The target is a nuclear transport factor 2 family protein from Actinomycetes.

Target sequence: MSYADLIHRFIDAINDTDAVRRRATIEEILTPDCTYTDPEIAVEGHDALDRAFAALQQRIPPGFRFGLTAPVDAHHHQARFFWRFGDPEAGTPAATGSDVAVFADGRIRHLYAFFDAANS

Starting nanobody, numbered sequentially along the chain: QVQLQESGGGLVQPGGSLRLSCAASGFTFNIKNMYWVRQAPEKGLEWVSTIELSSGATYYKDSVKGRFTVSRDNAKNTLYLQMNSLKPEDAAQYYCAALEVRGFIFTIYRGQGTQVTVSS

The two are predicted to dock like this:
């Protein structure tokens, strides 16, 4: 599974409301010691990440999804990707941002997320 | 804290017009868009229109395009929805809404709504 494939699977997991399928994807694509860090949270391990995804999904408005906005840019054992969050039918995203991923053992080990500020 | 208050609903005949208002305050840099959404009896929330706060760009659901106009008065911190050529299917409780996105912490702000009734 390529690094780009792992990132696409990560986006699928964050959008997946089926708790059993989401957990299986997390365990397949992320290392047991994985971390996720954004401006508001920092979590470690599959259990904490799965709980964070579940909590996030309870707050997402109906129809809103994460999606990649450009090809994954990967080299060595890291990748950068850009995303949007919103309802595709609403014409404009509610949020945009980017992540850096670090890979180990053919899986995602670390994710560092940055959210774009709204323009003035 | 974000505060939203809708007004301007009422009873109108088919083909008539109404202008809804949304008084807004307490916005943060993490809010990019405001939305008009509506809910008819025994139906889910339906997206109607979006305005980008920084650019003023507007977006509409196809069924209201050309009939509804969203606009903003920066001096009054007020969002408007001008509704022309109203149809019975436009009857609903109308809400203005904002989505604050702070990493994995998503908060939906919505007012109490204002009722639009269309009857002959």
């Amino acid at each position: 599974m390529s690094y780009a494939d792992l990132i696409h699977r990560f986006i699928d997991a964050i959008n997946d409301t089926d708790a059993v399928r989401r957990r299986a994807t997390i365990e397949e694509i992320l290392t047991p010691d994985c971390t996720y860090t954004d401006p508001e949270i920092a979590v470690e391990g599959h259990d904490a990440l799965d709980r964070a995804f579940a909590a996030l999904q309870q707050r997402i408005p109906p129809g809103f999804r994460f999606g990649l906005t450009a090809p994954v840019d990967a080299h060595h054992h890291q990748a950068r990707f850009f995303w949007r969050f919103g309802d595709p039918e609403a014409g404009t995203p509610a949020a945009t941002g980017s992540d850096v991923a670090v890979f180990a053992d053919g899986r995602i080990r670390h994710l560092y997320a940055f959210f774009d500020a709204a323009n003035s | 804290q974000v505060q939203l208050q809708e007004s301007g609903g009422g009873l109108v005949q088919p083909g008539g017009s109404l202008r809804l208002s949304c008084a807004a305050s307490g916005f943060t840099f993490n809010i990019k868009n405001m939305y008009w959404v509506r809910q008819a009896p025994e139906k889910g929330l339906e997206w109607v229109s979006t305005i980008e706060l920084s650019s003023g760009a507007t977006y509409y659901k196809d069924s209201v395009k050309g009939r509804f106009t969203v606009s903003r008065d920066n001096a009054k911190n007020t969002l408007y929805l001008q509704m022309n050529s109203l149809k019975p299917e436009d009857a609903a409780q109308y809400y203005c809404a904002a989505l604050e996105v702070r990493g994995f912490i998503f908060t939906i702000y919505r007012g109490q709504g204002t009722q639009v009734t269309v009857s002959s």

All structures and outcomes here come from computation, and none from experiment.

Trial 1. What happens on mutating binder phenylalanine 104 to leucine? This CDR3 residue lies against target Ile14, Tyr36, Ile41, Ala52, Phe53 and Leu56, with a backbone hydrogen bond to Asp38.

Prediction: The variant ranks far better and becomes the reference, the design that subsequent mutations build on and are compared with. Leucine keeps the hydrogen bond and touches target Tyr36, Ile41 and Phe53. A compact side chain may fit this hydrophobic pocket more easily than a ring.

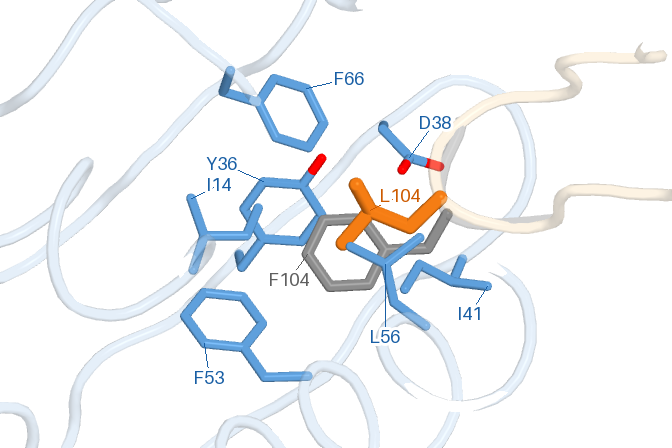
Phenylalanine 104 (gray) to leucine (orange), with target residues including Tyr36, Ile41 and Phe53 in blue. Only one of the repeated predictions is pictured each time, with dashes for its possible hydrogen bonds; the discussion ignores those that don't recur across predictions.

Trial 2. How does the binder fare with isoleucine 31 to leucine, threonine 50 to tyrosine and leucine 99 to tyrosine? Ile31 grazes target Ala118, Thr50 hydrogen-bonds to the backbone of target Ala90, and Leu99 meets target Phe64 and Phe85.

Prediction: It comes out far behind. Tyr50 touches target Ala90 without the hydrogen bond, Tyr99 meets target Pro61 and Phe64, and Leu31 has no lasting contact. Binder Asn33 loses its bond to target Pro93, suggesting that the added rings displace their neighbours.

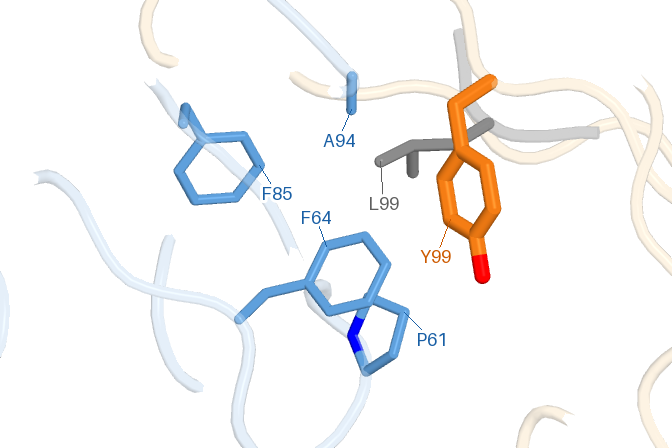
Leucine 99 to tyrosine, beside target Pro61, Phe64 and Phe85.

Trial 3. What about binder leucine 99 to glutamine with arginine 102 to histidine? Leu99 rests on target Phe64 and Phe85, while Arg102 forms a salt bridge with target Glu40.

Prediction: The pair ranks far worse, and the binder cannot be placed reliably. Putting a polar group against aromatic rings and removing a positive charge could both contribute.

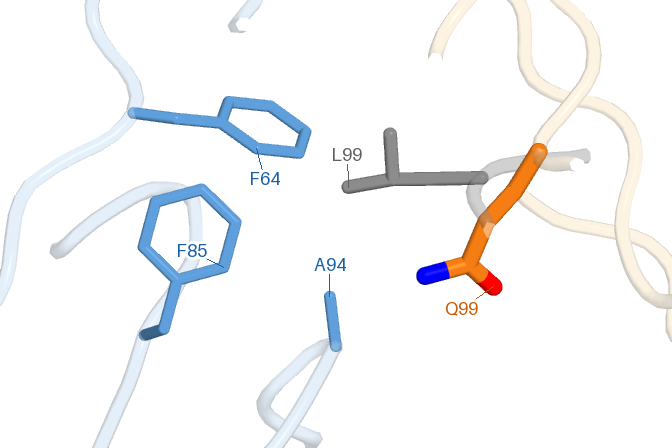
Leucine 99 to glutamine, near target Phe64, Phe85 and Ala94.

Trial 4. What follows from binder threonine 50 to leucine, serine 54 to glutamine and phenylalanine 106 to tryptophan? Thr50 bonds to target Ala90, Ser54 brushes target Asn119 and Ser120, and Phe106 contacts target Leu56, Ile60 and Phe85.

Prediction: The set is predicted to be severely damaging. The modelled complex is uncertain, so the lost threonine hydroxyl and the bulk of tryptophan are only possible causes.

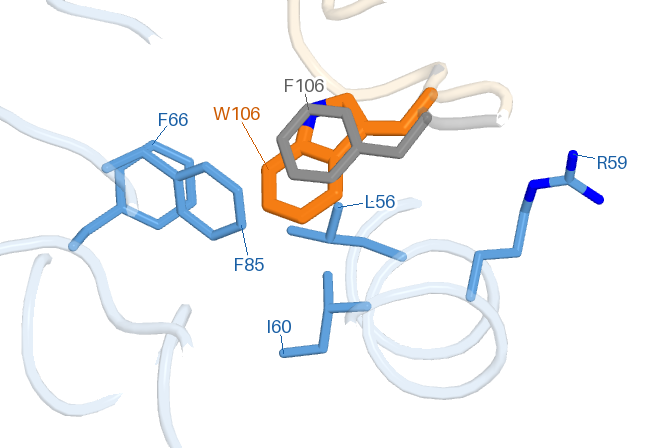
Phenylalanine 106 to tryptophan, among target Leu56, Ile60 and Phe85.

Trial 5. Where do tyrosine 35 to histidine and threonine 50 to isoleucine leave the binder? Tyr35 skims target Phe64 and Ala94, and Thr50 bonds to target Ala90.

Prediction: It is far inferior by the score. His35 makes no consistent contact, and Ile50 leans on target Thr92. Isoleucine cannot supply threonine's hydrogen bond, which may be part of the cost.

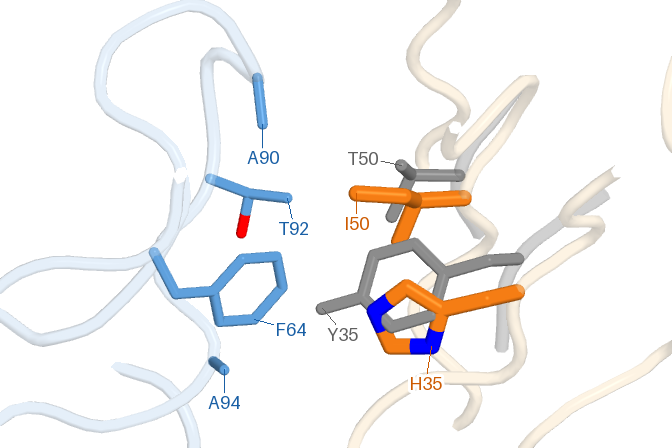
Threonine 50 to isoleucine and tyrosine 35 to histidine, with target Phe64, Ala90 and Thr92.

Trial 6. What comes of binder lysine 32 to arginine, leucine 99 to valine and phenylalanine 106 to isoleucine? Lys32, in CDR1, touches target Ala118. Leu99 meets target Phe64 and Phe85, and Phe106 meets target Leu56, Ile60 and Phe85.

Prediction: The variant is predicted to bind more tightly and becomes the reference. Arg32 adds contacts along target Ala94, Ala95 and Thr96, hydrogen-bonding to the last. Val99 sits on target Pro61 and Phe64, while Ile106 retains target Leu56 and Phe85 and gains a backbone hydrogen bond to Arg59. Arginine's reach and the trimmer hydrophobic residues may all help, but their effects cannot be separated.

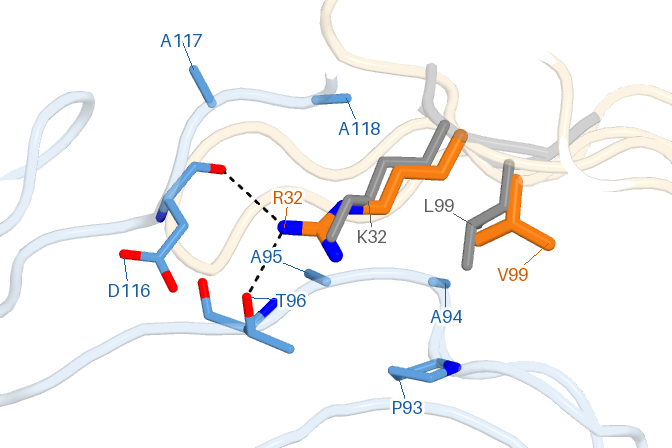
Lysine 32 to arginine and leucine 99 to valine, with target Ala94, Thr96 and Ala118.

Trial 7. How do binder valine 99 to tyrosine and leucine 104 to methionine compare? Val99 touches target Pro61 and Phe64. Leu104 now contacts target Ile14, Tyr36, Ile41, Phe53 and Leu56, with backbone bonds to Asp38 and Arg59.

Prediction: The pair ranks worse. Tyr99 keeps valine's partners, but Met104 loses target Ile14 and the Arg59 bond while gaining Ala52. Binder Ile108 also leaves target Pro61, perhaps crowded by the tyrosine.

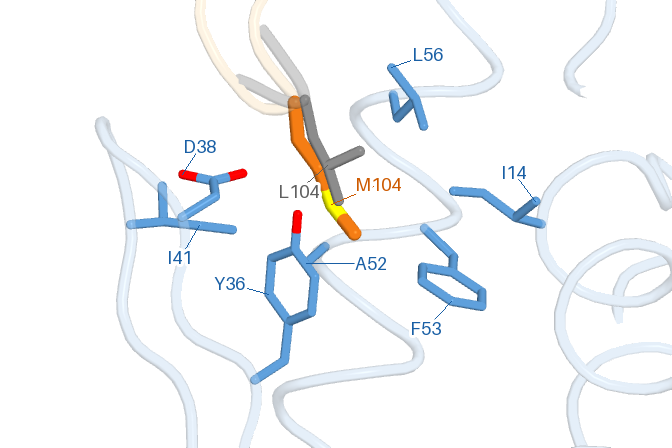
Leucine 104 to methionine, among target Ile14, Tyr36 and Phe53.

Trial 8. What does binder isoleucine 31 to phenylalanine do? The isoleucine only grazes target Ala118.

Prediction: The mutation is predicted to be tolerated, ranking about level, and the reference stays. The ring merely brushes target Ala118 and Asn119, probably too peripheral to matter.

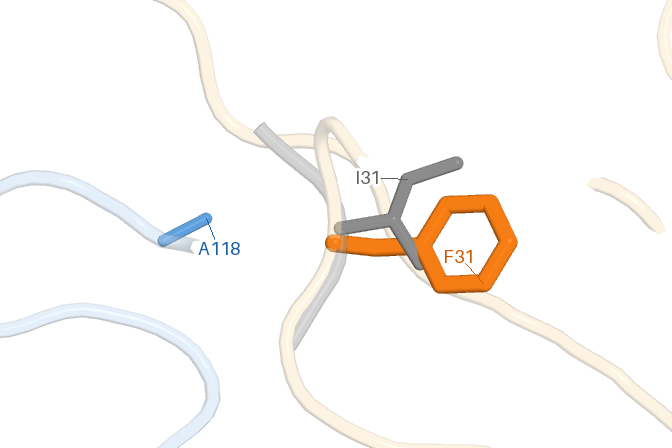
Isoleucine 31 to phenylalanine, beside target Ala118.

Trial 9. What if the binder takes glycine 103 to tyrosine and leucine 104 to methionine? Gly103 lightly touches target Asp38, Pro39, Glu40 and Phe115, and Leu104 fills the hydrophobic pocket.

Prediction: It is predicted to bind much more weakly. Tyr103 presses on target Pro39, Glu40 and Phe115, while Met104 loses target Ile14, Phe53 and both backbone bonds. The loop may need glycine's flexibility to seat its neighbour, though methionine could share the blame.

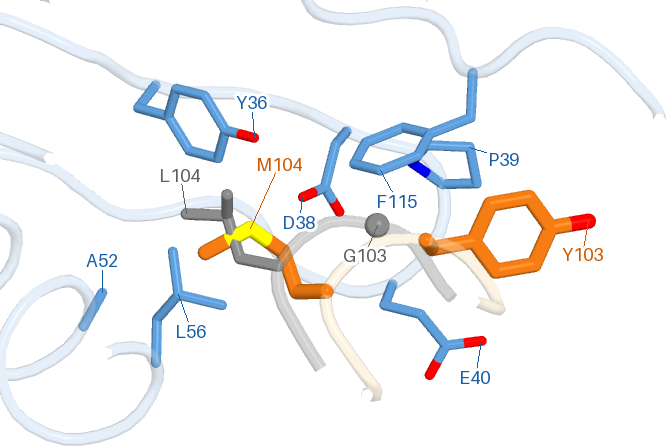
Leucine 104 to methionine and glycine 103 to tyrosine, with target Tyr36, Pro39 and Phe115.

Trial 10. What results from binder glycine 103 to isoleucine, leucine 104 to valine and isoleucine 105 to glutamine? Gly103 skirts the target loop around Pro39, Leu104 occupies the pocket, and Ile105 brushes target Glu40, Ile41 and Arg59.

Prediction: The variant comes out far behind, with no dependable binding arrangement. Isoleucine may stiffen the loop, and valine may be too short for the pocket.

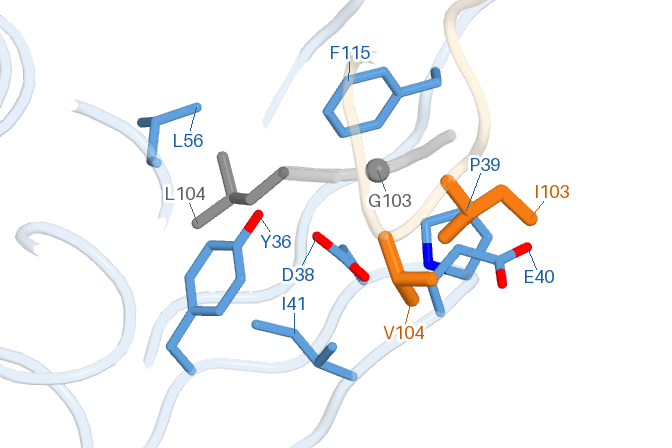
Leucine 104 to valine and glycine 103 to isoleucine, laid onto the reference pose near target Tyr36, Asp38 and Glu40.

Trial 11. How does the binder respond to phenylalanine 29 to proline and isoleucine 108 to phenylalanine? Phe29 skims target Ala118, and Ile108 rests on target Pro61.

Prediction: It comes out ahead and becomes the reference. Both positions keep their partners, while binder Val99, Leu104 and Ile105 gain contact with target Ala94, Phe66 and Ile41, respectively. Aromatic rings often sit well against proline, but either mutation could be responsible.

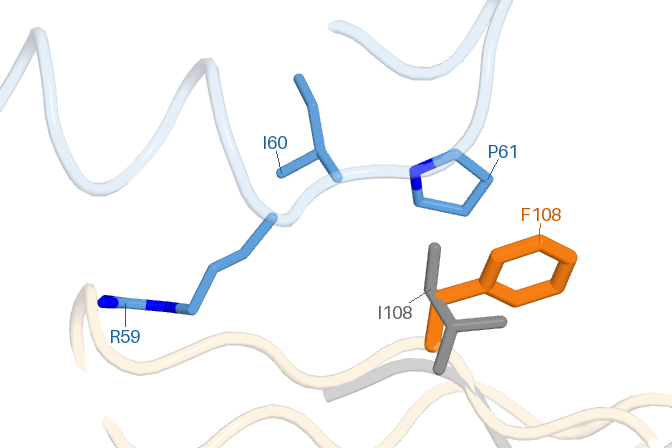
Isoleucine 108 to phenylalanine, beside target Arg59, Ile60 and Pro61.

Trial 12. What is the effect of binder isoleucine 106 to leucine with phenylalanine 108 to tryptophan? Ile106 contacts target Leu56, Ile60 and Phe85 and bonds to Arg59, while Phe108 lies on target Pro61.

Prediction: The pair is far inferior by the score. Trp108 stays on target Pro61 and Leu106 keeps the hydrophobic partners, but its backbone bond disappears. Binder Val99 and Val101 both lose target Ala94, so altered branching or extra bulk may shift CDR3.

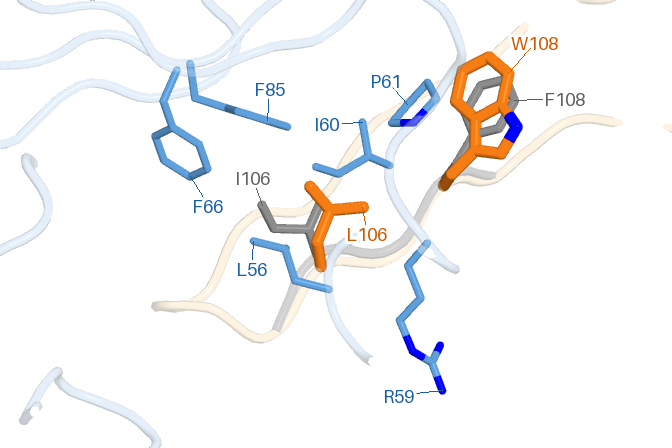
Isoleucine 106 to leucine and phenylalanine 108 to tryptophan, with target Leu56, Arg59 and Pro61.

Trial 13. What about binder proline 29 to serine and phenylalanine 108 to leucine? Pro29 just reaches target Ala118, and Phe108 lies on target Pro61.

Prediction: The variant ranks about the same and is not carried forward. Both partners remain, although some hydrophobic contacts elsewhere in CDR3 lapse. Neither the proline nor the aromatic ring appears essential.

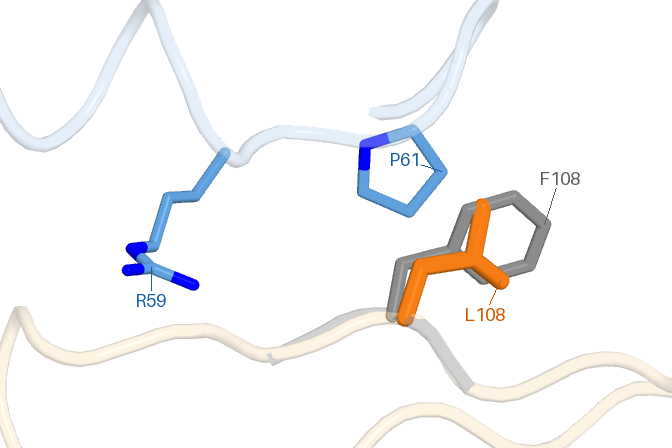
Phenylalanine 108 to leucine, beside target Arg59 and Pro61.

Trial 14. How does binder valine 101 to tryptophan fare? The valine nestles among target Phe85, Ala94, Ala95 and Phe115.

Prediction: This mutation is predicted to be highly damaging. Tryptophan hydrogen-bonds to the backbone of target Ala94 but loses Phe85, and binder Thr50 loses its bond to target Ala90. The ring is probably too large for this space.

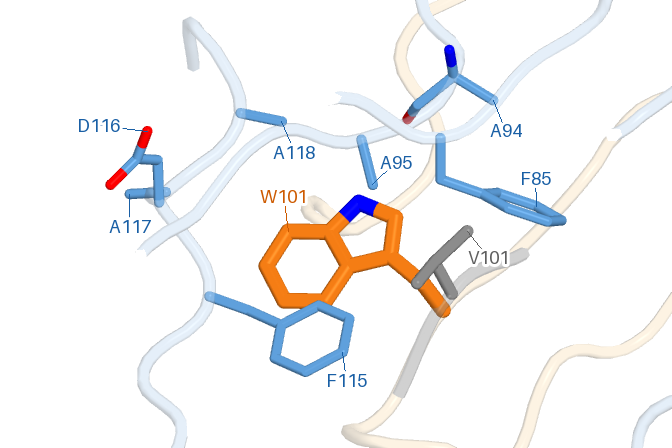
Valine 101 to tryptophan, among target Phe85, Ala94, Ala95 and Phe115.

Trial 15. What happens with binder alanine 57 to threonine? This CDR2 alanine has no persistent contact with the target.

Prediction: The variant comes out about level, and the reference stands. Threonine also stays clear of the target, which likely explains the result.

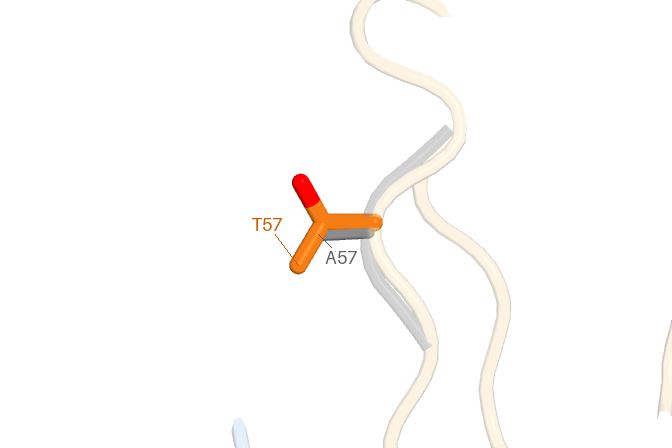
Alanine 57 to threonine, with no target residue near enough to draw.

Trial 16. What follows from binder arginine 32 to asparagine and asparagine 33 to tyrosine? Arg32 lies along target Ala94, Ala95 and Ala118 and bonds to Thr96, while Asn33 bonds to the backbone of target Pro93.

Prediction: The pair ranks far worse. Asn32 reaches only target Ala118, and Tyr33 rests on target Thr92 and Ala94. Both hydrogen bonds vanish, as does one from binder Glu52 to target Thr92, and the new packing apparently cannot compensate.

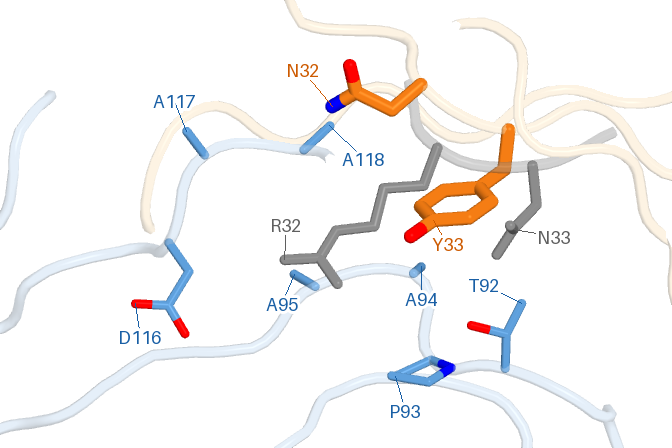
Arginine 32 to asparagine and asparagine 33 to tyrosine, with target Thr92, Pro93 and Ala118.

The best design overall is the reference from trial 11, which ranks far better than the start and carries Pro29, Arg32, Val99, Leu104, Ile106 and Phe108.

Its sequence: QVQLQESGGGLVQPGGSLRLSCAASGFTPNIRNMYWVRQAPEKGLEWVSTIELSSGATYYKDSVKGRFTVSRDNAKNTLYLQMNSLKPEDAAQYYCAAVEVRGLIITFYRGQGTQVTVSS

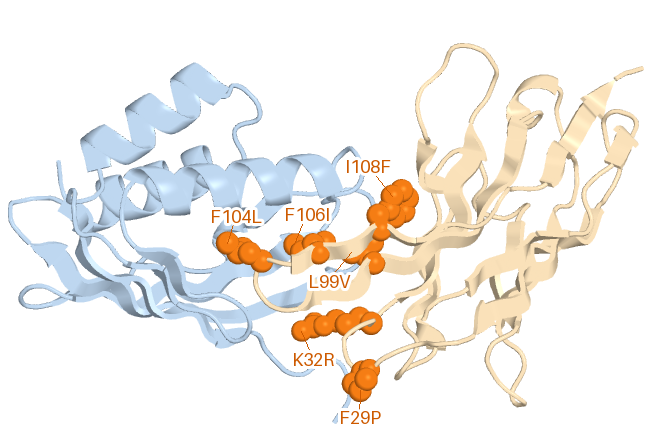
The final complex, with the target pale blue, the binder pale orange and side chains that differ from the start as orange spheres.

Against this target, the predictions favor a hydrophobic CDR3 with moderately sized side chains. Binder Leu104 suits the pocket around target Tyr36, Ile41 and Phe53, and binder Val101 suits the space by target Phe85 and Phe115. Combined mutations suggest keeping the binder's compact Val99 and Ile106, flexible Gly103, and a hydrophobic residue such as phenylalanine or leucine at 108, against target Pro61.

Around this core, the favored design makes polar links from binder Arg32, Asn33, Thr50, Glu52 and Arg102 to target Thr96, Pro93, Ala90, Thr92 and Glu40, respectively. Binder positions 29, 31 and 57 appear more permissive. The predictions argue against phenylalanine at 104 and tryptophan at 101 and, less directly, against large rings at 99, 103 or 106 and mutations that remove those polar links.